# Side-chain preferences of a nanobody modelled against a bacterial DUF4325 protein

Target, a bacterial DUF4325 domain-containing protein (possibly a single domain of it): MNKKPEIIINIYDYAGSFAENKDVARTIREKYLFPALKEGKHVILDYSKVDSTTQSFTHALISSAIKNFKEDFFNIVSFKSCTETVRDIIGIVTEYMQKHI

Starting nanobody (VHH): DVQLVESGGGLVQAGGSLRLSCAASGFTFSSDTMYWGRQAPGKGREWVSGIISDGSATAYASSVKGRFTISRDNAKNTLYLQMNNLKPEDTALYYCVKRVYDSSGDEFTLRYKDYWGQGTQVTVSS

Modelled complex:
């Protein structure tokens, strides 16, 4: 087969071009991200058409997943088609969550 | 060859101020998120503050928020940390840090490698 088991989550479909709504982020996390991670599936968070995001949206989306899955999150979740701004925000939230480096 | 050189540390009395600088070379500084870390005696390394590539968003550890200000000058390839109202618990070796995430094509993961400077010592006397 040409692909591993994986889930593609299209952020734009839920959050639009400016991904800011924390309730939407929590919904994506609870309905799609956590179930896929618990099953050990690879997850692609696809940011196509997303121009920008906020630290609060990103924190709501990924911080508890990083906390619960730790190094496994880093290995099985990828971020696709991010603008430079979106990538930067994901990075800084991730750094903040890892209080000890 | 990535190089990060911190300066501006020293001995200061509690309540005082210091401004740290980090001169960066060997990479495109203006395209990277940068951060400051510190290591107090007998403790692990601690994240202090970060700033995104264009400087428009910053983050701070709760222990320093309101007292420290991170900034950058992309024309000079320099990262700064303004430290005000310093406390003895701020005593540490302070590091400028570049984090590089693992990427391929238009995808990246949060797997990373950190590049650290040699650090600059800040000692706050009571």
């Amino acid at each position: 087969m040409n692909k591993k088991p994986e889930i593609i989550i299209n952020i734009y479909d839920y959050a639009g071009s400016f991904a800011e709504n924390k309730d939407v982020a929590r919904t994506i996390r609870e309905k799609y991200l956590f179930p896929a991670l618990k099953e050990g599936k690879h997850v692609i968070l696809d940011y196509s058409k997303v121009d920008s995001t906020t630290q609060s949206f990103t924190h709501a989306l990924i911080s508890s997943a990083i906390k619960n899955f730790k190094e496994d999150f880093f290995n099985i979740v990828s971020f696709k088609s991010c603008t430079e701004t979106v990538r930067d925000i994901i990075g800084i939230v991730t750094e903040y969550m890892q209080k000890h480096i | 060859d990535v190089q990060l050189v911190e300066s501006g540390g020293g001995l200061v009395q509690a309540g005082g101020s210091l401004r740290l600088s980090c001169a960066a070379s060997g990479f495109t500084f203006s395209s990277d998120t940068m951060y400051w870390g510190r290591q107090a005696p007998g403790k692990g390394r601690e994240w202090v503050s970060g700033i995104i590539s264009d400087g428009s968003a910053t983050a701070y550890a709760s222990s320093v928020k309101g007292r420290f200000t991170i900034s950058r000058d992309n024309a000079k390839n320099t990262l700064y940390l303004q430290m005000n109202n310093l406390k003895p618990e701020d005593t540490a070796l302070y590091y400028c840090v570049k984090r590089v995430y693992d990427s391929s094509g238009d995808e990246f993961t949060l797997r990373y490698k950190d590049y650290w400077g040699q650090g600059t010592q800040v000692t706050v006397s009571s």

Residues are numbered sequentially along each chain, not by an antibody scheme. In the starting model, the nanobody's CDR1 and CDR2 loops met the target helix running from Glu84 to Tyr96. CDR3 lay along the target strand at Ser78 to Lys80 and reached Phe73 and Phe74, while framework residues covered the target's tail, ending at Ile101.

All structures and effects on binding described here came from computation rather than experiment. Each variant was built on and compared with the working design, the best found up to that point.

## Around the target helix

A variant with glycine in place of Ser31 and isoleucine in place of Tyr112 was predicted to bind far worse. Both original residues had only grazed the target, Ser31 at Glu84 and Arg87, and Tyr112 at Phe74 and Gln98. The variant could not be placed reliably on the target, and such faint contacts did not explain why.

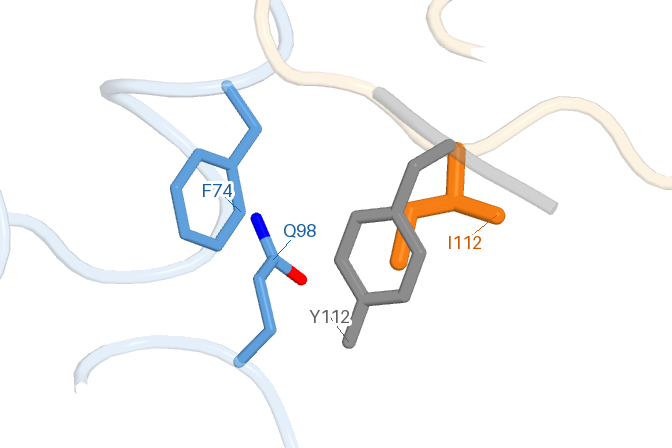
Isoleucine in place of Tyr112 near target Phe74 and Gln98, with the old side chain gray, the new one orange and target residues blue. Only one of the repeated predictions is pictured each time, with dashes for its possible hydrogen bonds; the discussion ignores those that don't recur across predictions.

Valine in place of Thr58, together with serine in place of Tyr101, also gave far worse predicted binding and no dependable model of the complex. Thr58 had made a backbone hydrogen bond to target Gln55, while Tyr101 had rested on target Gly91 and hydrogen-bonded to its backbone. Serine may be too short to cover that surface, but the mutations were not tested separately.

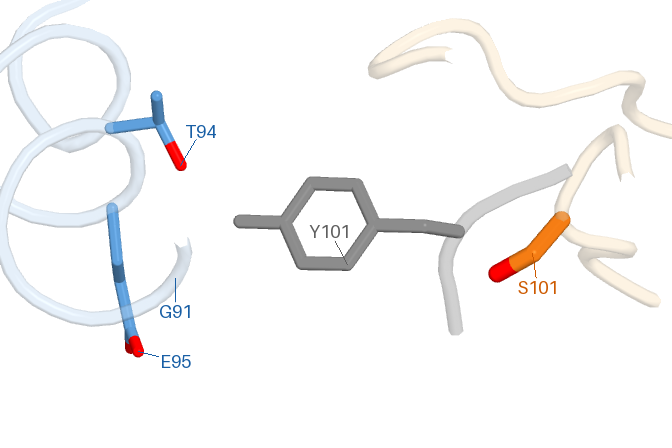
Serine in place of Tyr101, with target Gly91, Thr94 and Glu95.

With arginine in place of Tyr35, the nanobody was predicted to bind better. Arginine kept the tyrosine's packing against target Glu95 and Ile101 and added a salt bridge to Glu95, the likely source of the gain. Binder Val97 now reached Ile101, and binder Tyr101 moved its hydrogen bond from Gly91 to Glu95. Arg35 entered the working design.

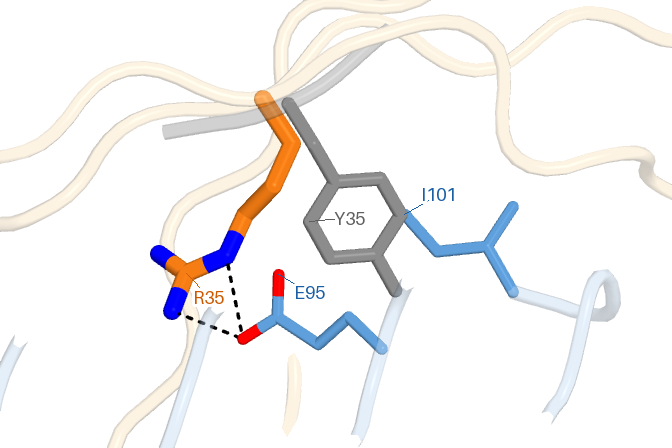
Arginine in place of Tyr35, with target Glu95 and Ile101.

Predicted binding worsened with leucine in place of Ala57 and glutamate in place of Asp106. Leucine leaned on target Gln55, which alanine had scarcely reached. Glutamate kept the hydrogen bonds to target Ser81 but lost aspartate's packing and salt bridge with Lys80. The longer acid may have fitted poorly despite its identical charge, although the leucine could also have contributed.

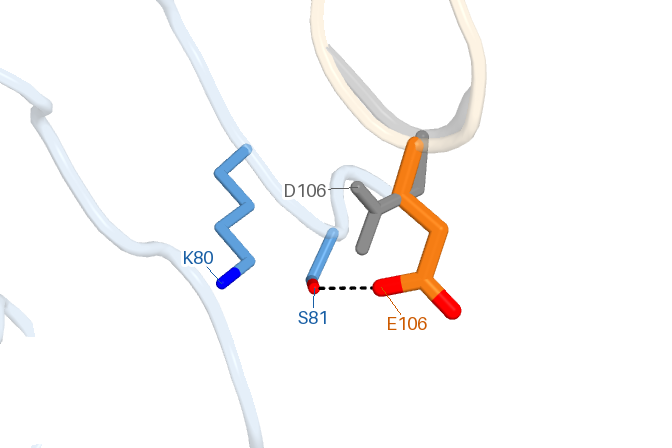
Glutamate in place of Asp106, with target Lys80 and Ser81.

Leucine in place of Ile52 was predicted to bind far worse. Isoleucine had packed against target Asp88, Ile89 and Ile92, whereas leucine missed Ile89. Binder Arg35 and Arg45 also lost contact with Ile101, and Trp47 with Glu95. As the two side chains are isomers, the result suggested that this patch of helix depended on shape as well as hydrophobicity.

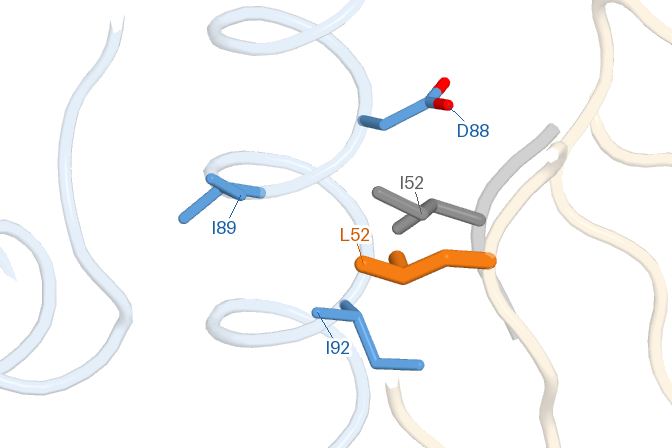
Leucine in place of Ile52, with target Asp88, Ile89 and Ile92.

Histidine in place of Ser53 improved predicted binding. It gave up serine's hydrogen bond to target Glu84, kept those to Asp88, and added packing against Glu84 and Thr85. A polar ring probably suited this acidic end of the helix because it could cover more surface while still donating a hydrogen bond. His53 was carried forward.

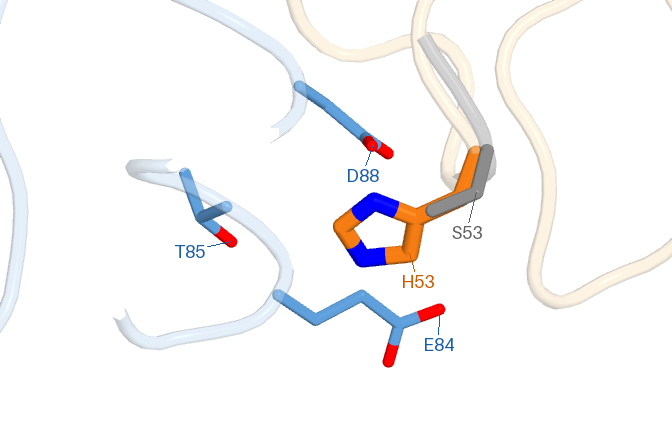
Histidine in place of Ser53, with target Glu84, Thr85 and Asp88.

The reverse of an earlier mutation, tyrosine in place of Arg35, was predicted to bind worse. Tyrosine still lay against target Glu95, but the salt bridge disappeared, as did the contacts of positions 35 and 97 with Ile101. Arginine was thus favored with either serine or histidine at position 53, and it stayed.

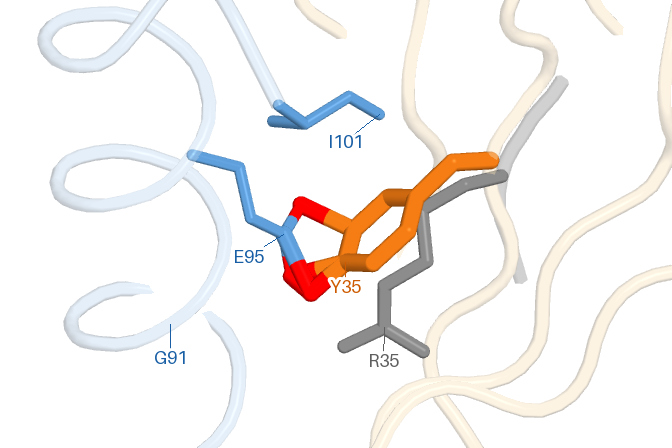
Tyrosine in place of Arg35, with target Gly91, Glu95 and Ile101.

Threonine in place of Ser31, combined with methionine in place of Ile52, made predicted binding far worse. Threonine preserved the backbone hydrogen bond that Ser31 by now made to target Arg87. Methionine kept all of isoleucine's partners and added Thr85, but the neighboring binder residues His53, Thr58 and Ala59 lost contacts with Thr85, Gln55 and Ile92, respectively. Methionine may have unsettled CDR2, though its effect was not isolated.

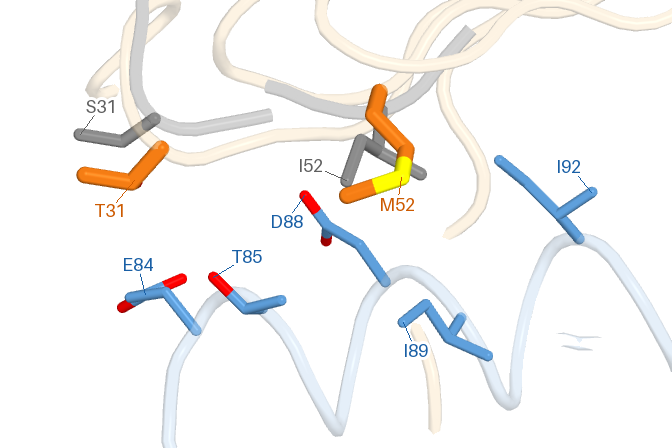
Methionine in place of Ile52 and threonine in place of Ser31, with target Glu84, Thr85, Asp88, Ile89 and Ile92.

## The phenylalanine-lined pocket

A variant carrying serine in place of Gly50 and proline in place of Leu110 was predicted to bind far worse. Leucine had sat among target Phe73, Phe74, Phe79 and Thr94, and the shorter proline no longer reached Phe73. Ser50 gained a hydrogen bond to target Glu95, while binder Tyr101 lost its own and Ala59 left Ile92. Either mutation could have been responsible.

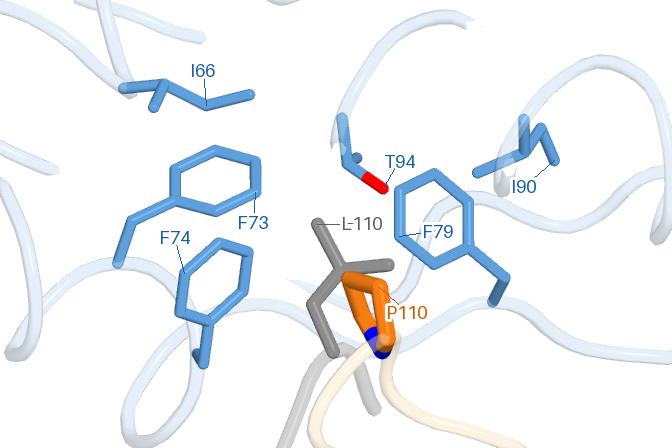
Proline in place of Leu110, with target Phe73, Phe74, Phe79 and Thr94.

Phenylalanine in place of Ala57 and isoleucine in place of Leu110 likewise gave a large drop in predicted binding. Ile110 exchanged target Phe79 for Ile66. Phe57 settled against target Gln55 and Ile92, while binder Thr58 and Ala59 lost their contacts with those same residues. The ring may have displaced its neighbors, but the altered pocket fit was an equally plausible cause.

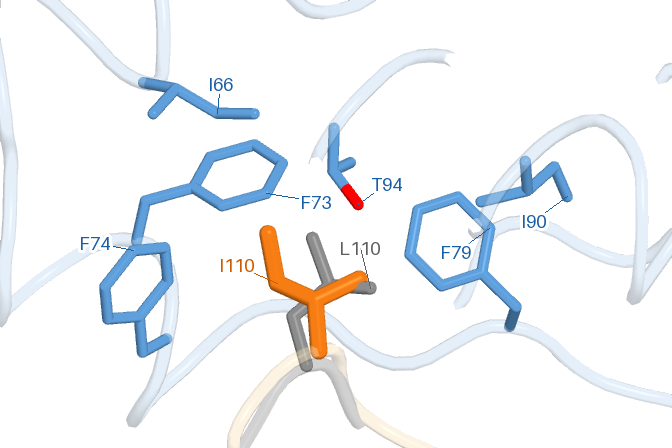
Isoleucine in place of Leu110, with target Ile66, Phe73, Phe74, Phe79 and Thr94.

On its own, phenylalanine in place of Leu110 was predicted to bind far worse. The ring reached target Ile90 and Gly91 but lost Phe73. Binder Tyr101 no longer rested on Gly91, and Asp106 lost its salt bridge to Lys80. Although the pocket was aromatic, the larger side chain appeared to fit only by disturbing other contacts.

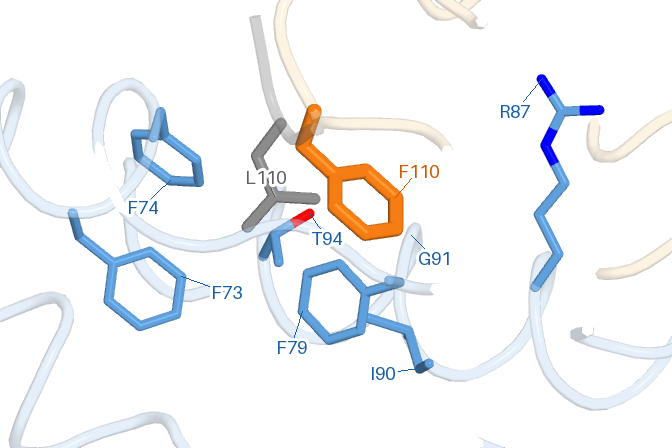
Phenylalanine in place of Leu110, with target Phe73, Phe74, Phe79, Ile90, Gly91 and Thr94.

## The rim and the Asp88 surface

Serine in place of Asp114 left predicted binding essentially unchanged. Both residues merely brushed target Ile101, and new hydrogen bonds from binder Arg99 to Gln98 and from Arg111 to the Phe74 backbone brought no clear benefit. The working design kept Asp114.

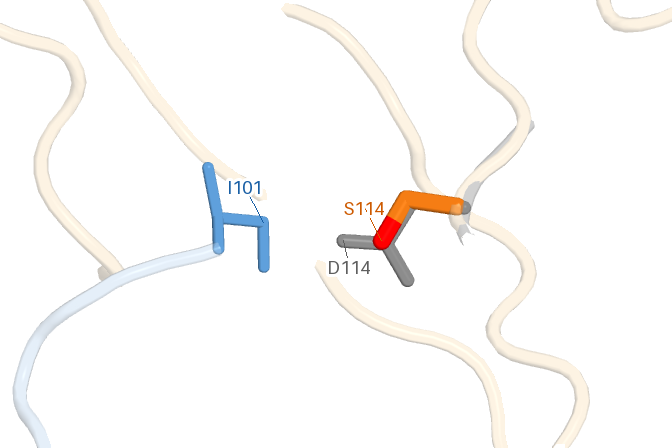
Serine in place of Asp114, with target Ile101.

Asparagine in place of Asp32 also made no appreciable difference to predicted binding. Aspartate had only skimmed target Glu84, and asparagine had no consistent partner, so the charge here seemed to matter little. The variant was set aside.

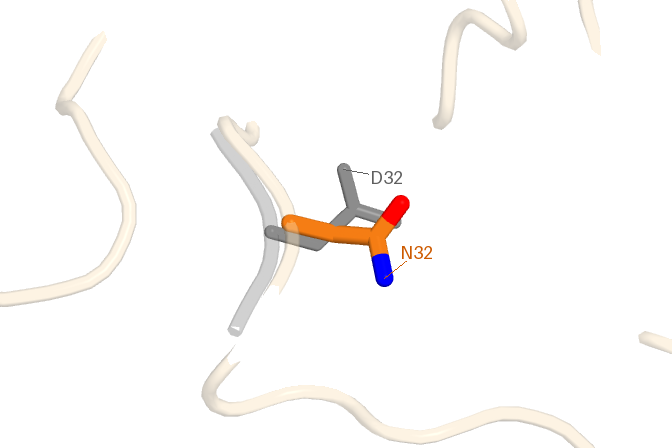
Asparagine in place of Asp32, with no target residue near enough to be drawn.

Asparagine in place of Asp32, paired with alanine in place of Thr33, was predicted to bind better. Asn32 lay at the fringe of target Asp88, and Ala33 packed against Asp88 where threonine had hydrogen-bonded to it. Because asparagine alone had been neutral, the gain probably came from alanine or from the pairing. The smaller side chain may have let the helix sit closer while His53 still supplied Asp88 with hydrogen bonds. Both mutations joined the working design.

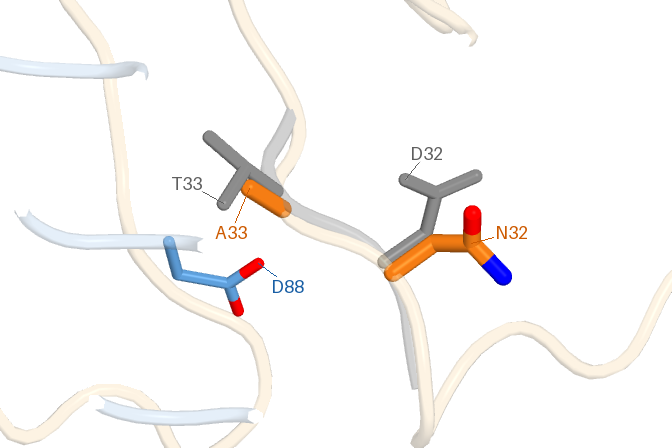
Alanine in place of Thr33 and asparagine in place of Asp32, with target Asp88.

With isoleucine in place of Thr109, predicted binding stayed about the same. Both branched side chains packed against target Ser78, suggesting that the hydroxyl was dispensable and extra hydrophobicity of little use. Thr109 was retained.

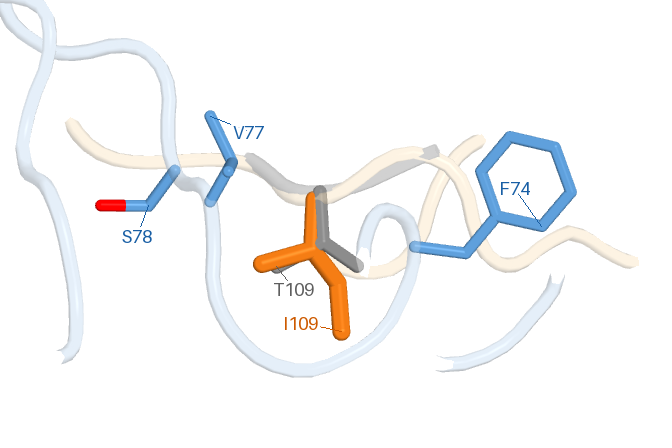
Isoleucine in place of Thr109, with target Phe74, Val77 and Ser78.

## The helix face and the adjoining pocket

Tyrosine in place of Ala33 and phenylalanine in place of Gly50 were together predicted to bind far worse. Tyr33 added hydrogen bonds to target Asp88 and the Arg87 backbone, and Phe50 packed against Ile92 and Glu95. However, binder Ser31 lost its hydrogen bonds to Glu84 and Arg87, and Trp47 lost Tyr96. Two rings at formerly small positions probably crowded the helix, though their separate effects were unknown.

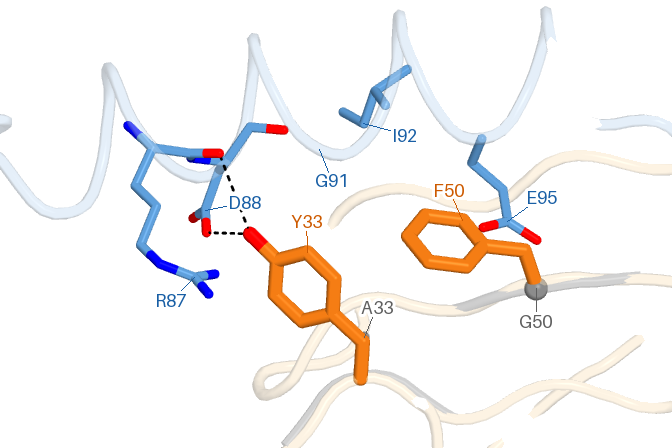
Tyrosine in place of Ala33 and phenylalanine in place of Gly50, with target Arg87, Asp88, Gly91, Ile92 and Glu95 and the old binder overlaid on the new pose.

Phenylalanine in place of Leu110, now in the design carrying Asn32 and Ala33, again gave far worse predicted binding. This time it kept all of leucine's partners and added target Ile90. Yet binder Ser31 lost both hydrogen bonds, and Trp47 lost its backbone bond to target Lys99. As before, a bulkier occupant of the pocket seemed to cost contacts elsewhere.

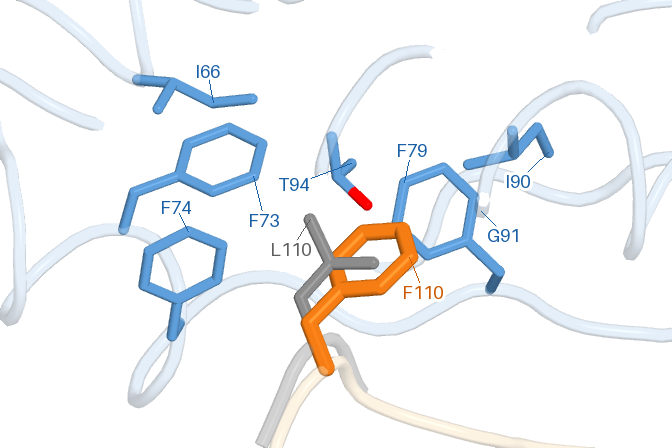
Phenylalanine in place of Leu110, with target Phe73, Phe74, Phe79, Ile90 and Thr94.

## The whole interface

The best design overall carried Asn32, Ala33, Arg35 and His53. It was predicted to bind far better than the starting nanobody, and its interface was modelled with confidence.

Final sequence: DVQLVESGGGLVQAGGSLRLSCAASGFTFSSNAMRWGRQAPGKGREWVSGIIHDGSATAYASSVKGRFTISRDNAKNTLYLQMNNLKPEDTALYYCVKRVYDSSGDEFTLRYKDYWGQGTQVTVSS

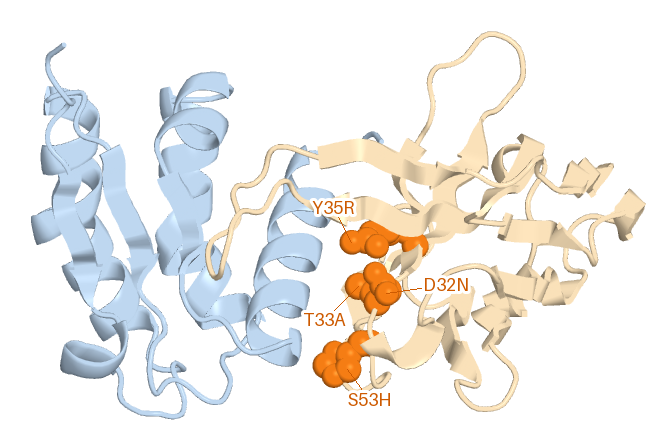
The final complex, with the target pale blue, the binder pale orange and side chains that differ from the start as orange spheres.

Along the target's acidic helix, the predictions favored arginine at binder position 35 to pair with Glu95, histidine at 53 to cover Glu84, Thr85 and Asp88, and a small residue at 33, tested alongside Asn32. Hydrophobic contacts appeared to need a particular shape: isoleucine at 52 against Asp88 and Ile89, and leucine at 110 among Phe73, Phe74, Phe79 and Thr94.

The favored design also kept binder Asp106 paired with target Lys80 and Tyr101 over Gly91, although both were changed only in double mutants. Binder Phe108 against the Phe79 strand, and Arg45, Trp47 and Trp116 around the target's tail, formed much of the remaining interface but were never varied. Positions 32, 109 and 114 tolerated the substitutions tried.

The predictions argued against leucine at 52 and phenylalanine at 110 and, less directly, against enlarging Gly50 or Ala57 or placing a ring at 33. They favored complementary charge and close fit over added bulk, whose new contacts often came with the loss of existing ones.